Editing a minibinder against a Planctomycetales anti-sigma factor antagonist

The target is an anti-sigma factor antagonist from Planctomycetales, or possibly one domain of it.

Target sequence: MFQKTCQGTVHIISGSDAITSKSADELNAFLDECLSKGQPRIVLNLEQIPLLDSAGLTLLLDTSDRCAQRGGLLQLASPNSLCSDILRATGVGDSFEVFDNVTDAVRSFAR

Starting binder, 74 residues: MNAEEAKRVFSDIMKIIAELKDSGKISKEEAEDLVAHGIELFSDVMEALKTGVDLEKQARKLRVQLLYVQFLAN

A model of the two together, with the target as the first chain:
Amino acid sequence: MFQKTCQGTVHIISGSDAITSKSADELNAFLDECLSKGQPRIVLNLEQIPLLDSAGLTLLLDTSDRCAQRGGLLQLASPNSLCSDILRATGVGDSFEVFDNVTDAVRSFAR
Amino acid sequence: MNAEEAKRVFSDIMKIIAELKDSGKISKEEAEDLVAHGIELFSDVMEALKTGVDLEKQARKLRVQLLYVQFLAN
């Protein structure tokens, strides 16, 4: 279960489902929408996301590449301790600026 | 990454998934999902080796799966 809001030109995607192969299609639909609108400015709010598995990590890397190709950026906010540990252990976190909260991630686009 | 290295990484992934399933750390369904994803990633690396396109990006994804299953095993 995912949903999207906007703060100015920044798209904020949130949800409560683990990011896995089973949820990837729904999440990709929101991401694709953001990517169709010029330079994508996306914050993925991980606050209620319980888990990232290998397929979820692949999706994050693919989306980051797609954003960068269009001059935009995907940022991560508020991962729980498990997701933080997974991002660190796999090295995937090195590809992102990871923020403690959504507000800071949104503000980073103004800098 | 060359074909020999890709095969070695893929083999390591499959061994760890089997160990996780046998020890009860993951369910049968979780093991099946990890195997299916691993096959897809391995196939993508082998295609990239054949075409010479996006090899480093595909190799990274395969290595990320290895690191993920290693994390689960700890």
């Amino acid at each position: 279960m995912f949903q999207k809001t906007c703060q100015g030109t920044v798209h904020i995607i949130s949800g409560s489902d683990a990011i896995t192969s089973k949820s990837a299609d729904e999440l990709n639909a929101f991401l694709d929408e953001c990517l169709s609108k010029g330079q994508p400015r996306i914050v993925l709010n991980l606050e209620q996301i319980p888990l990232l598995d290998s397929a979820g990590l692949t999706l994050l890397l693919d989306t980051s590449d797609r954003c960068a190709q269009r001059g935009g950026l995907l940022q991560l906010a508020s991962p729980n301790s498990l997701c933080s540990d997974i991002l660190r252990a796999t090295g995937v976190g090195d590809s992102f600026e990871v923020f403690d909260n959504v507000t800071d991630a949104v503000r980073s686009f103004a800098r | 990454m060359n074909a020999e290295e890709a095969k070695r990484v893929f083999s390591d992934i499959m061994k760890i998934i089997a160990e996780l399933k046998d020890s009860g750390k993951i369910s049968k369904e979780e093991a099946e999902d990890l195997v299916a994803h691993g096959i897809e990633l391995f196939s993508d690396v082998m295609e990239a080796l054949k075409t010479g396109v996006d090899l480093e990006k595909q190799a990274r994804k395969l290595r990320v799966q290895l690191l993920y299953v290693q994390f689960l095993a700890n």

The site is mostly helical. One stretch runs from target D53, in a loop, through S54, A55, L57, T58, L61, D62 and D65, and another includes L82, D85, I86, A89, T90, V92 and S95. The starting binder meets it mainly with helix 3, through R60, K61, V64, Q65, L67, Y68 and F71, while helix 2 supplies E29 and H37.

All structures and outcomes here are computational predictions, not measurements. Each mutant is made from, and compared with, the best design so far, called the incumbent.

1. Q: Is Y68->I a neutral change as far as predicted binding goes? A: No, it is strongly detrimental. In the incumbent, binder Y68 on helix 3 rests against target D53, S54 and I86, and with isoleucine no reliable complex emerges. A short, branched side chain probably cannot span these polar and nonpolar neighbours as the tyrosine ring does.

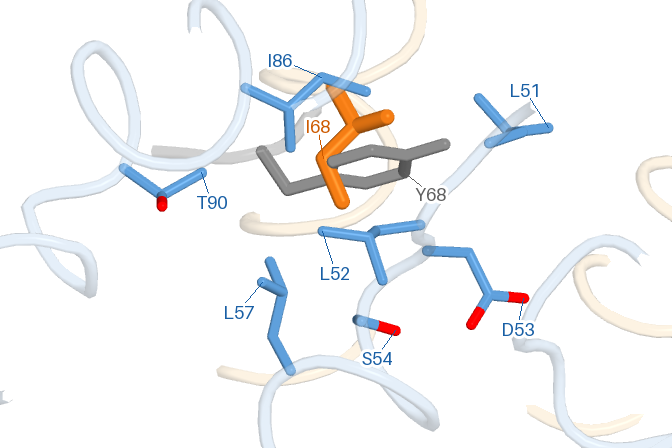
Y68->I near target D53, S54, L57 and I86, with the old side chain gray, the new one orange and target residues blue. Each close-up shows one of several predicted models, with close polar atoms joined by dashes; the description keeps to bonds found in a majority of the models.

2. Q: Is the Y68->E mutant predicted to hold onto the target as well as the incumbent? A: No, it holds on less well. The binder settles in a different pose, where glutamate makes no lasting contact with the target. An acid is presumably a poor substitute for a ring lying between negatively charged target D53 and nonpolar I86.

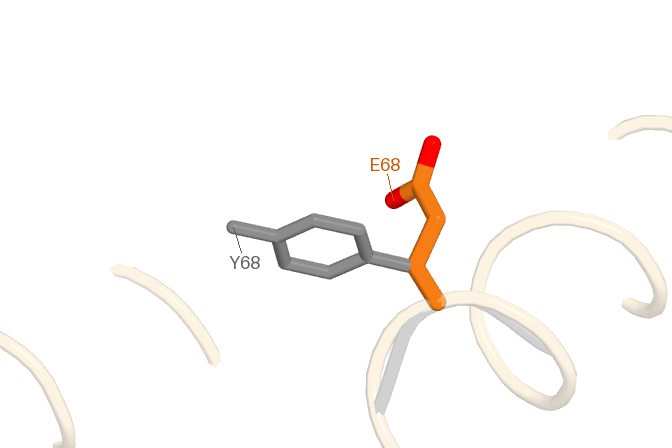
Y68->E with the old binder laid onto the new pose, and no target residue near enough to draw.

3. Q: Is F71->N likely to strengthen binding? A: No, it is predicted to weaken it greatly. Binder F71, one turn further along helix 3, lies against target L82, D85, I86 and A89, a largely hydrophobic patch. The mutant cannot be placed with confidence, plausibly because small, polar asparagine covers that patch poorly.

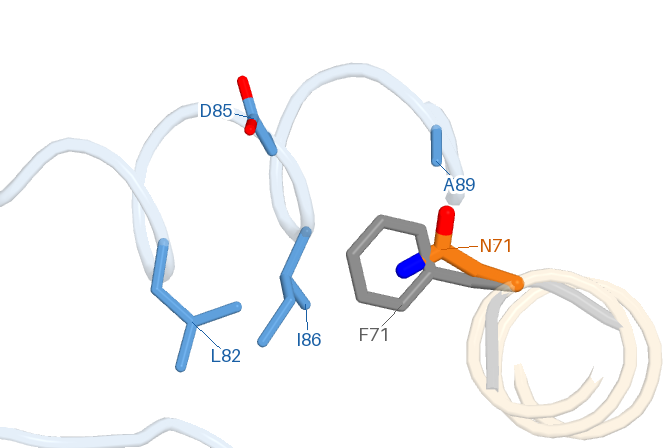
F71->N laid onto the incumbent's pose, beside target L82, D85, I86 and A89.

4. Q: Does F71->M give better predicted affinity than the incumbent has? A: No, much poorer affinity. Methionine keeps the position nonpolar, yet it too leaves the binding pose uncertain. This suggests that the patch around target L82 and I86 needs more than hydrophobicity, perhaps the broad, rigid face of a ring.

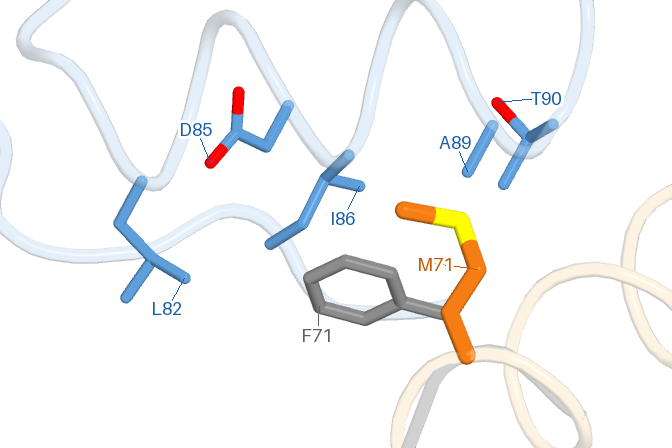
F71->M laid onto the incumbent's pose, beside target L82, D85, I86, A89 and T90.

5. Q: Is the binder expected to bind the target better with L41->Y? A: No, far worse. Binder L41, on helix 2, only grazes target T58, and the tyrosine mutant has no dependable pose. Losing so light a contact hardly explains the result. The larger ring may crowd the interface or disturb the binder's own helices.

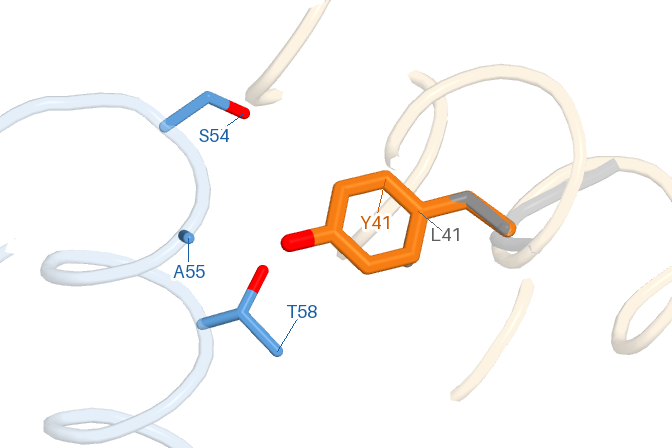
L41->Y laid onto the incumbent's pose, beside target S54, A55 and T58.

6. Q: Is R60->Y deleterious to predicted binding? A: Yes, severely. Binder R60, on helix 3, forms a hydrogen bond with target S95, whereas the mutant yields no convincing complex. Tyrosine can donate a hydrogen bond too, but it lacks arginine's flexible reach and positive charge, either of which may matter here.

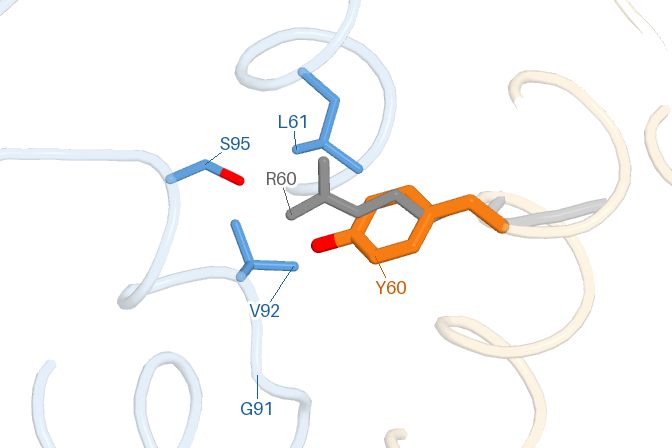
R60->Y laid onto the incumbent's pose, beside target L61, G91, V92 and S95.

7. Q: Is V64->A neutral for modelled binding? A: No, it is highly detrimental. Binder V64 sits in the middle of the helix 3 contact face, against target L57 and V92. With alanine the pose becomes unreliable. Removing two methyl groups probably leaves a gap between these hydrophobic target residues.

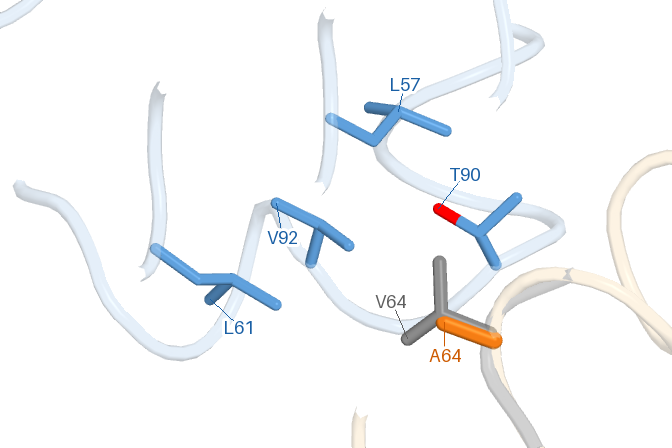
V64->A laid onto the incumbent's pose, beside target L57, L61, T90 and V92.

8. Q: Is the R60->F mutant expected to hold onto the target as well as before? A: No, far less well. Phenylalanine cannot replace the hydrogen bond from binder R60 to target S95, and no trustworthy pose is found. Both rings tried here fare badly, which points to a need for a long, flexible hydrogen-bond donor.

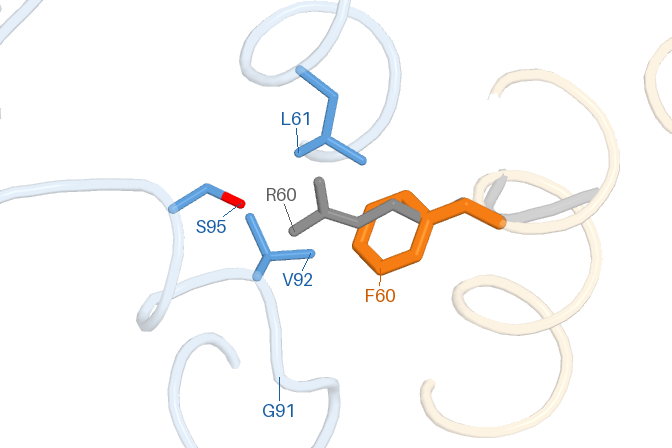
R60->F laid onto the incumbent's pose, beside target L61, G91, V92 and S95.

9. Q: Is V35->T likely to strengthen binding? A: Yes, the predicted gain is large. Binder position 35, on helix 2, has no steady contact with the target as either valine or threonine, which swaps a methyl for a hydroxyl. Elsewhere, binder R60 now leans on target L61. The edit may subtly change how the helices sit, though the contacts do not show why. V35->T is carried forward in the new incumbent.

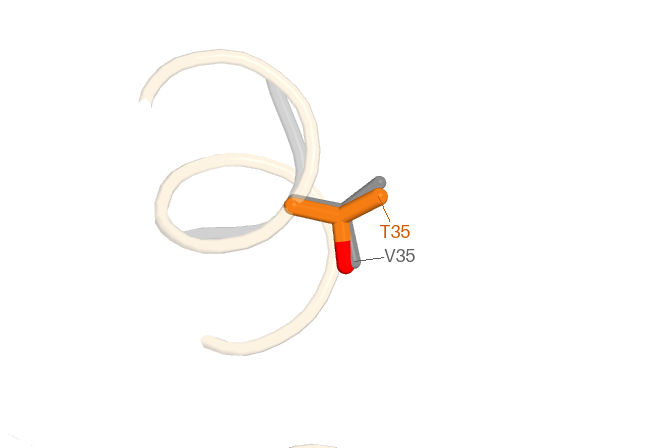
V35->T, with no target residue near enough to draw.

10. Q: Does E40->K give better predicted affinity than the incumbent has? A: Yes, better affinity. Neither glutamate nor lysine at this helix 2 position touches the target consistently, so direct contacts offer no explanation. One possibility is that a more positive binder suits a site bearing target D53, D62, D65 and D85. The incumbent now carries both V35->T and E40->K.

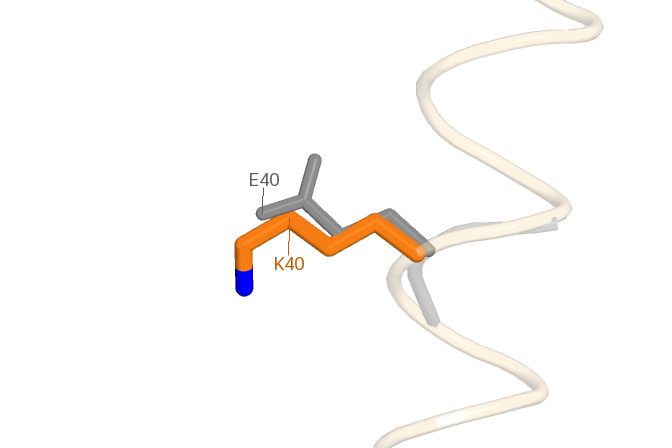
E40->K, with no target residue close enough to be shown.

11. Q: Is this updated binder predicted to bind the target better with Y68->I? A: No, much worse. Binder Y68 by now touches target L57 as well as D53, S54 and I86, and isoleucine again leaves the complex uncertain. The two retained edits do not make up for what seems to be an anchoring ring.

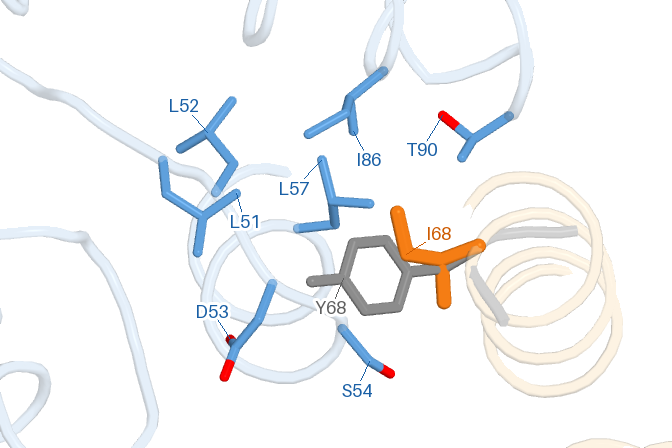
Y68->I near target L51, L52, D53, S54, L57, I86 and T90.

12. Q: Is L67->Y deleterious to computed binding? A: Yes, deleterious. Binder L67, on helix 3, rests on target T90, and tyrosine keeps that contact. The contacts alone therefore do not account for the loss. The polar hydroxyl may be unwelcome here, although a single substitution cannot separate polarity from size.

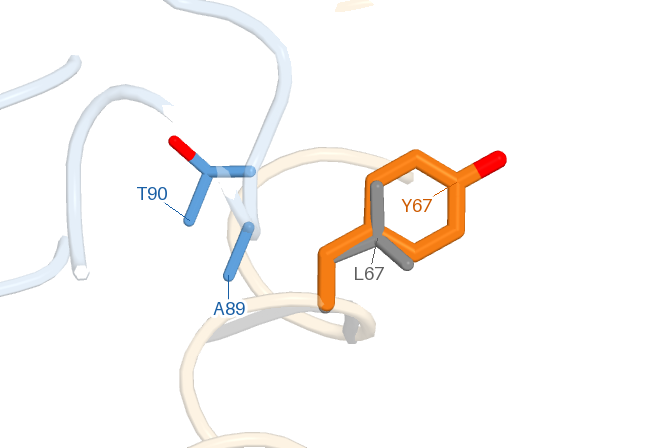
L67->Y beside target A89 and T90.

13. Q: Is F71->V a neutral change for predicted binding? A: No, it is very detrimental. Where binder F71 covers target L82, D85, I86 and A89, valine only brushes A89. It is hydrophobic but evidently too short to reach the rest of the patch.

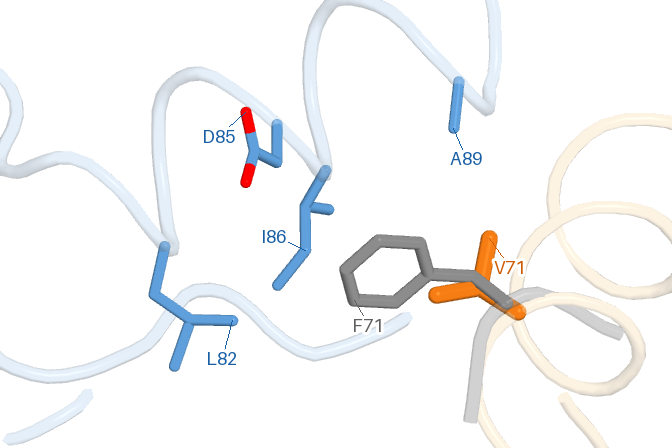
F71->V beside target L82, D85, I86 and A89.

14. Q: In the model, does the F71->N mutant hold onto the target as well as the present incumbent? A: No, far less well. As in the starting binder, trading the ring on target L82, D85, I86 and A89 for asparagine gives no credible pose. Together with methionine and valine, this suggests that the position needs both a nonpolar surface and the ring's breadth.

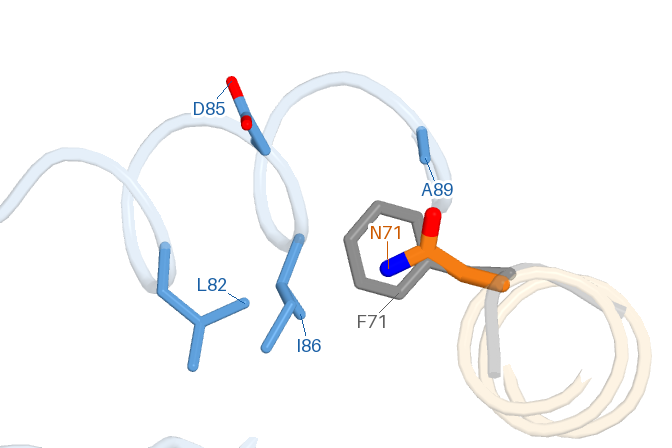
F71->N overlaid on the incumbent's pose, near target L82, D85, I86 and A89.

15. Q: Is L67->T likely to strengthen binding? A: No, it probably weakens it. Threonine still touches target T90, as leucine does, but it offers less nonpolar surface and is less suited to a helix. Like tyrosine, it also brings a hydroxyl, so polarity may be the shared problem.

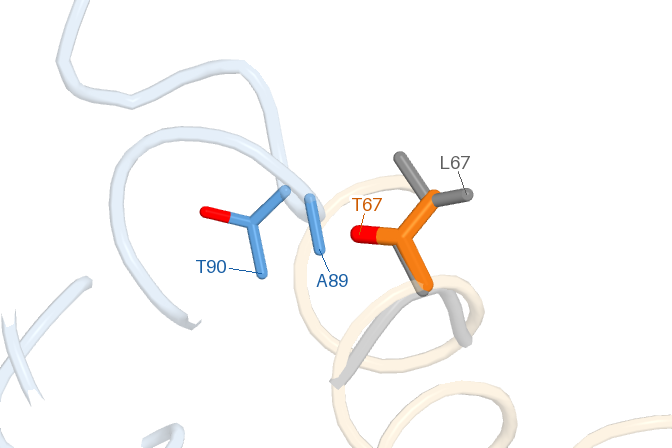
L67->T beside target A89 and T90.

16. Q: Does H37->D give better expected affinity than the incumbent has? A: No, poorer affinity. Binder H37, on helix 2, hydrogen-bonds to target S54 and sits against S54 and A55. Aspartate loses these contacts and puts a negative charge near target D53. Both the lost bond and the repulsion probably contribute.

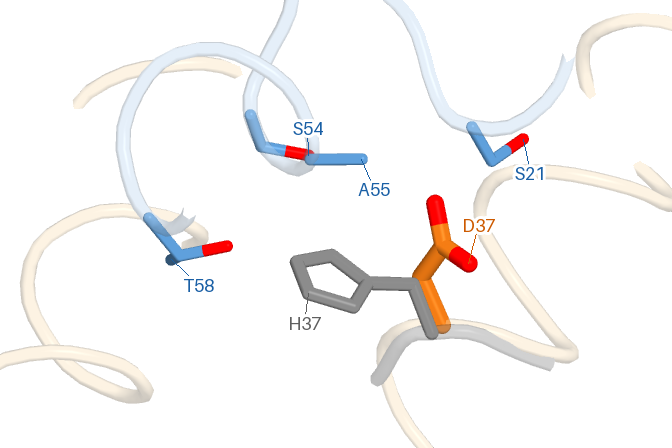
H37->D beside target S21, S54, A55 and T58.

17. Q: Is the binder predicted to bind the target better with L67->F? A: No, about the same. Phenylalanine rests on target T90 just as leucine does, so there appears to be room for a ring. Since tyrosine differs only by a hydroxyl, that group is the likely cause of its poorer showing. The incumbent keeps L67.

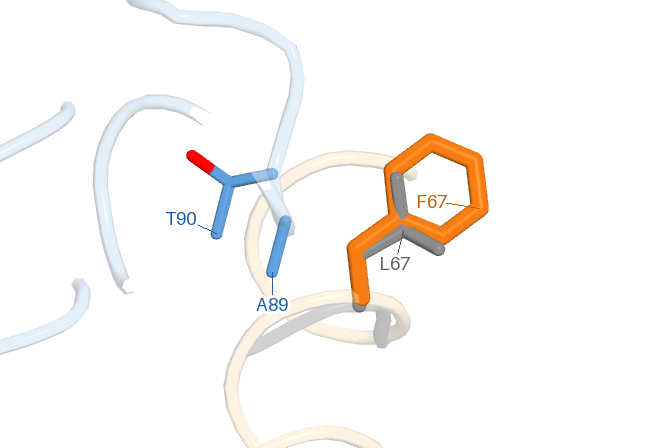
L67->F beside target A89 and T90.

18. Q: Is L67->H deleterious to modelled binding? A: Yes, deleterious. Histidine also preserves the contact with target T90, but its ring is polar. Tyrosine, threonine and histidine all lose ground while phenylalanine matches leucine, which implies that this position prefers a wholly nonpolar side chain.

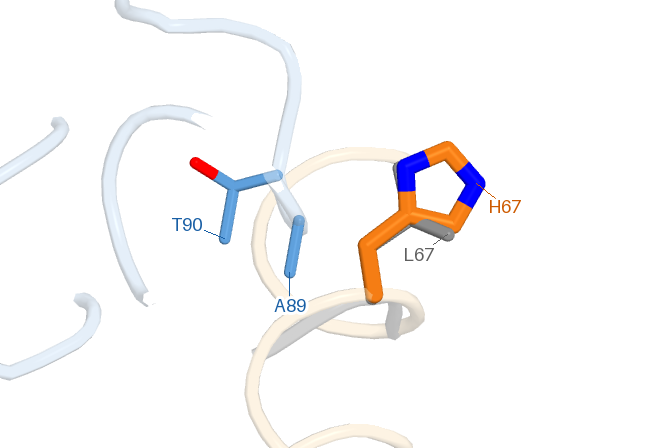
L67->H beside target A89 and T90.

19. Q: Is K61->F neutral as far as predicted binding goes? A: No, it is strongly detrimental. Binder K61, on helix 3, lies along target T58 and forms a salt bridge with target D62. Phenylalanine touches target T58, L61 and D62 but cannot pair with the charge. Binder K57 picks up a salt bridge to D62, while binder R60 loses its hydrogen bond to the backbone of target G91. The new contacts apparently do not repay those losses.

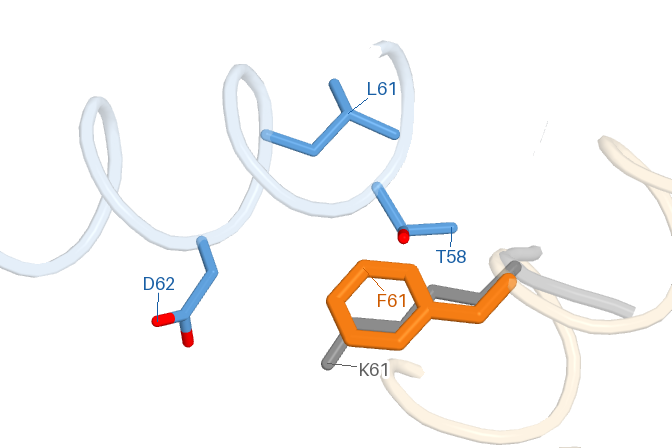
K61->F beside target T58, L61 and D62.

The best design overall is the starting binder with V35->T and E40->K. It has a confidently modelled interface and is predicted to bind far better than the start.

Final sequence: MNAEEAKRVFSDIMKIIAELKDSGKISKEEAEDLTAHGIKLFSDVMEALKTGVDLEKQARKLRVQLLYVQFLAN

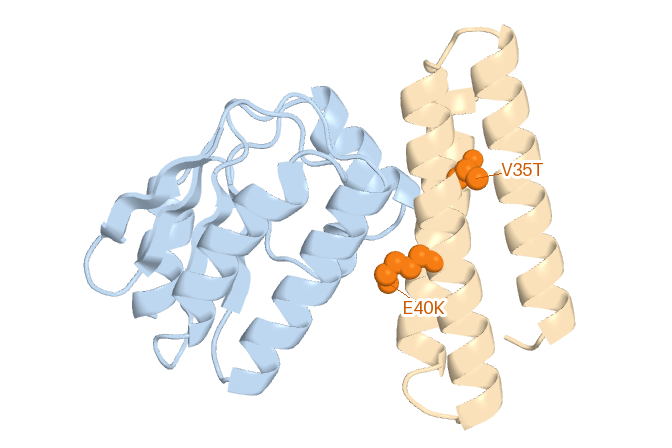
The whole final complex, with the target pale blue, the binder pale orange and the side chains from V35->T and E40->K as orange spheres.

The predictions favor a hydrophobic face on binder helix 3. It needs tyrosine at 68 against target D53, S54, L57 and I86, phenylalanine at 71 over target L82, D85, I86 and A89, and valine rather than alanine at 64 against target L57 and V92. Binder position 67, on target T90, accepts leucine or phenylalanine.

Around that face, the predictions favor polar and basic side chains. Binder R60 hydrogen-bonds to target G91 and S95, binder K61 pairs with target D62, and binder H37 bonds to target S54. Binder K57 pairs with target D65 and binder Q65 touches target S54, but neither is tested by an edit. Away from direct contact, threonine at binder position 35 and lysine at 40 are favored, for reasons that remain uncertain.

On the same computed evidence, the things to avoid in the binder are smaller side chains at 64, 68 and 71, polar ones at 67, aromatic rings at 41, 60 and 61, and acids at 37 or 68, near target D53.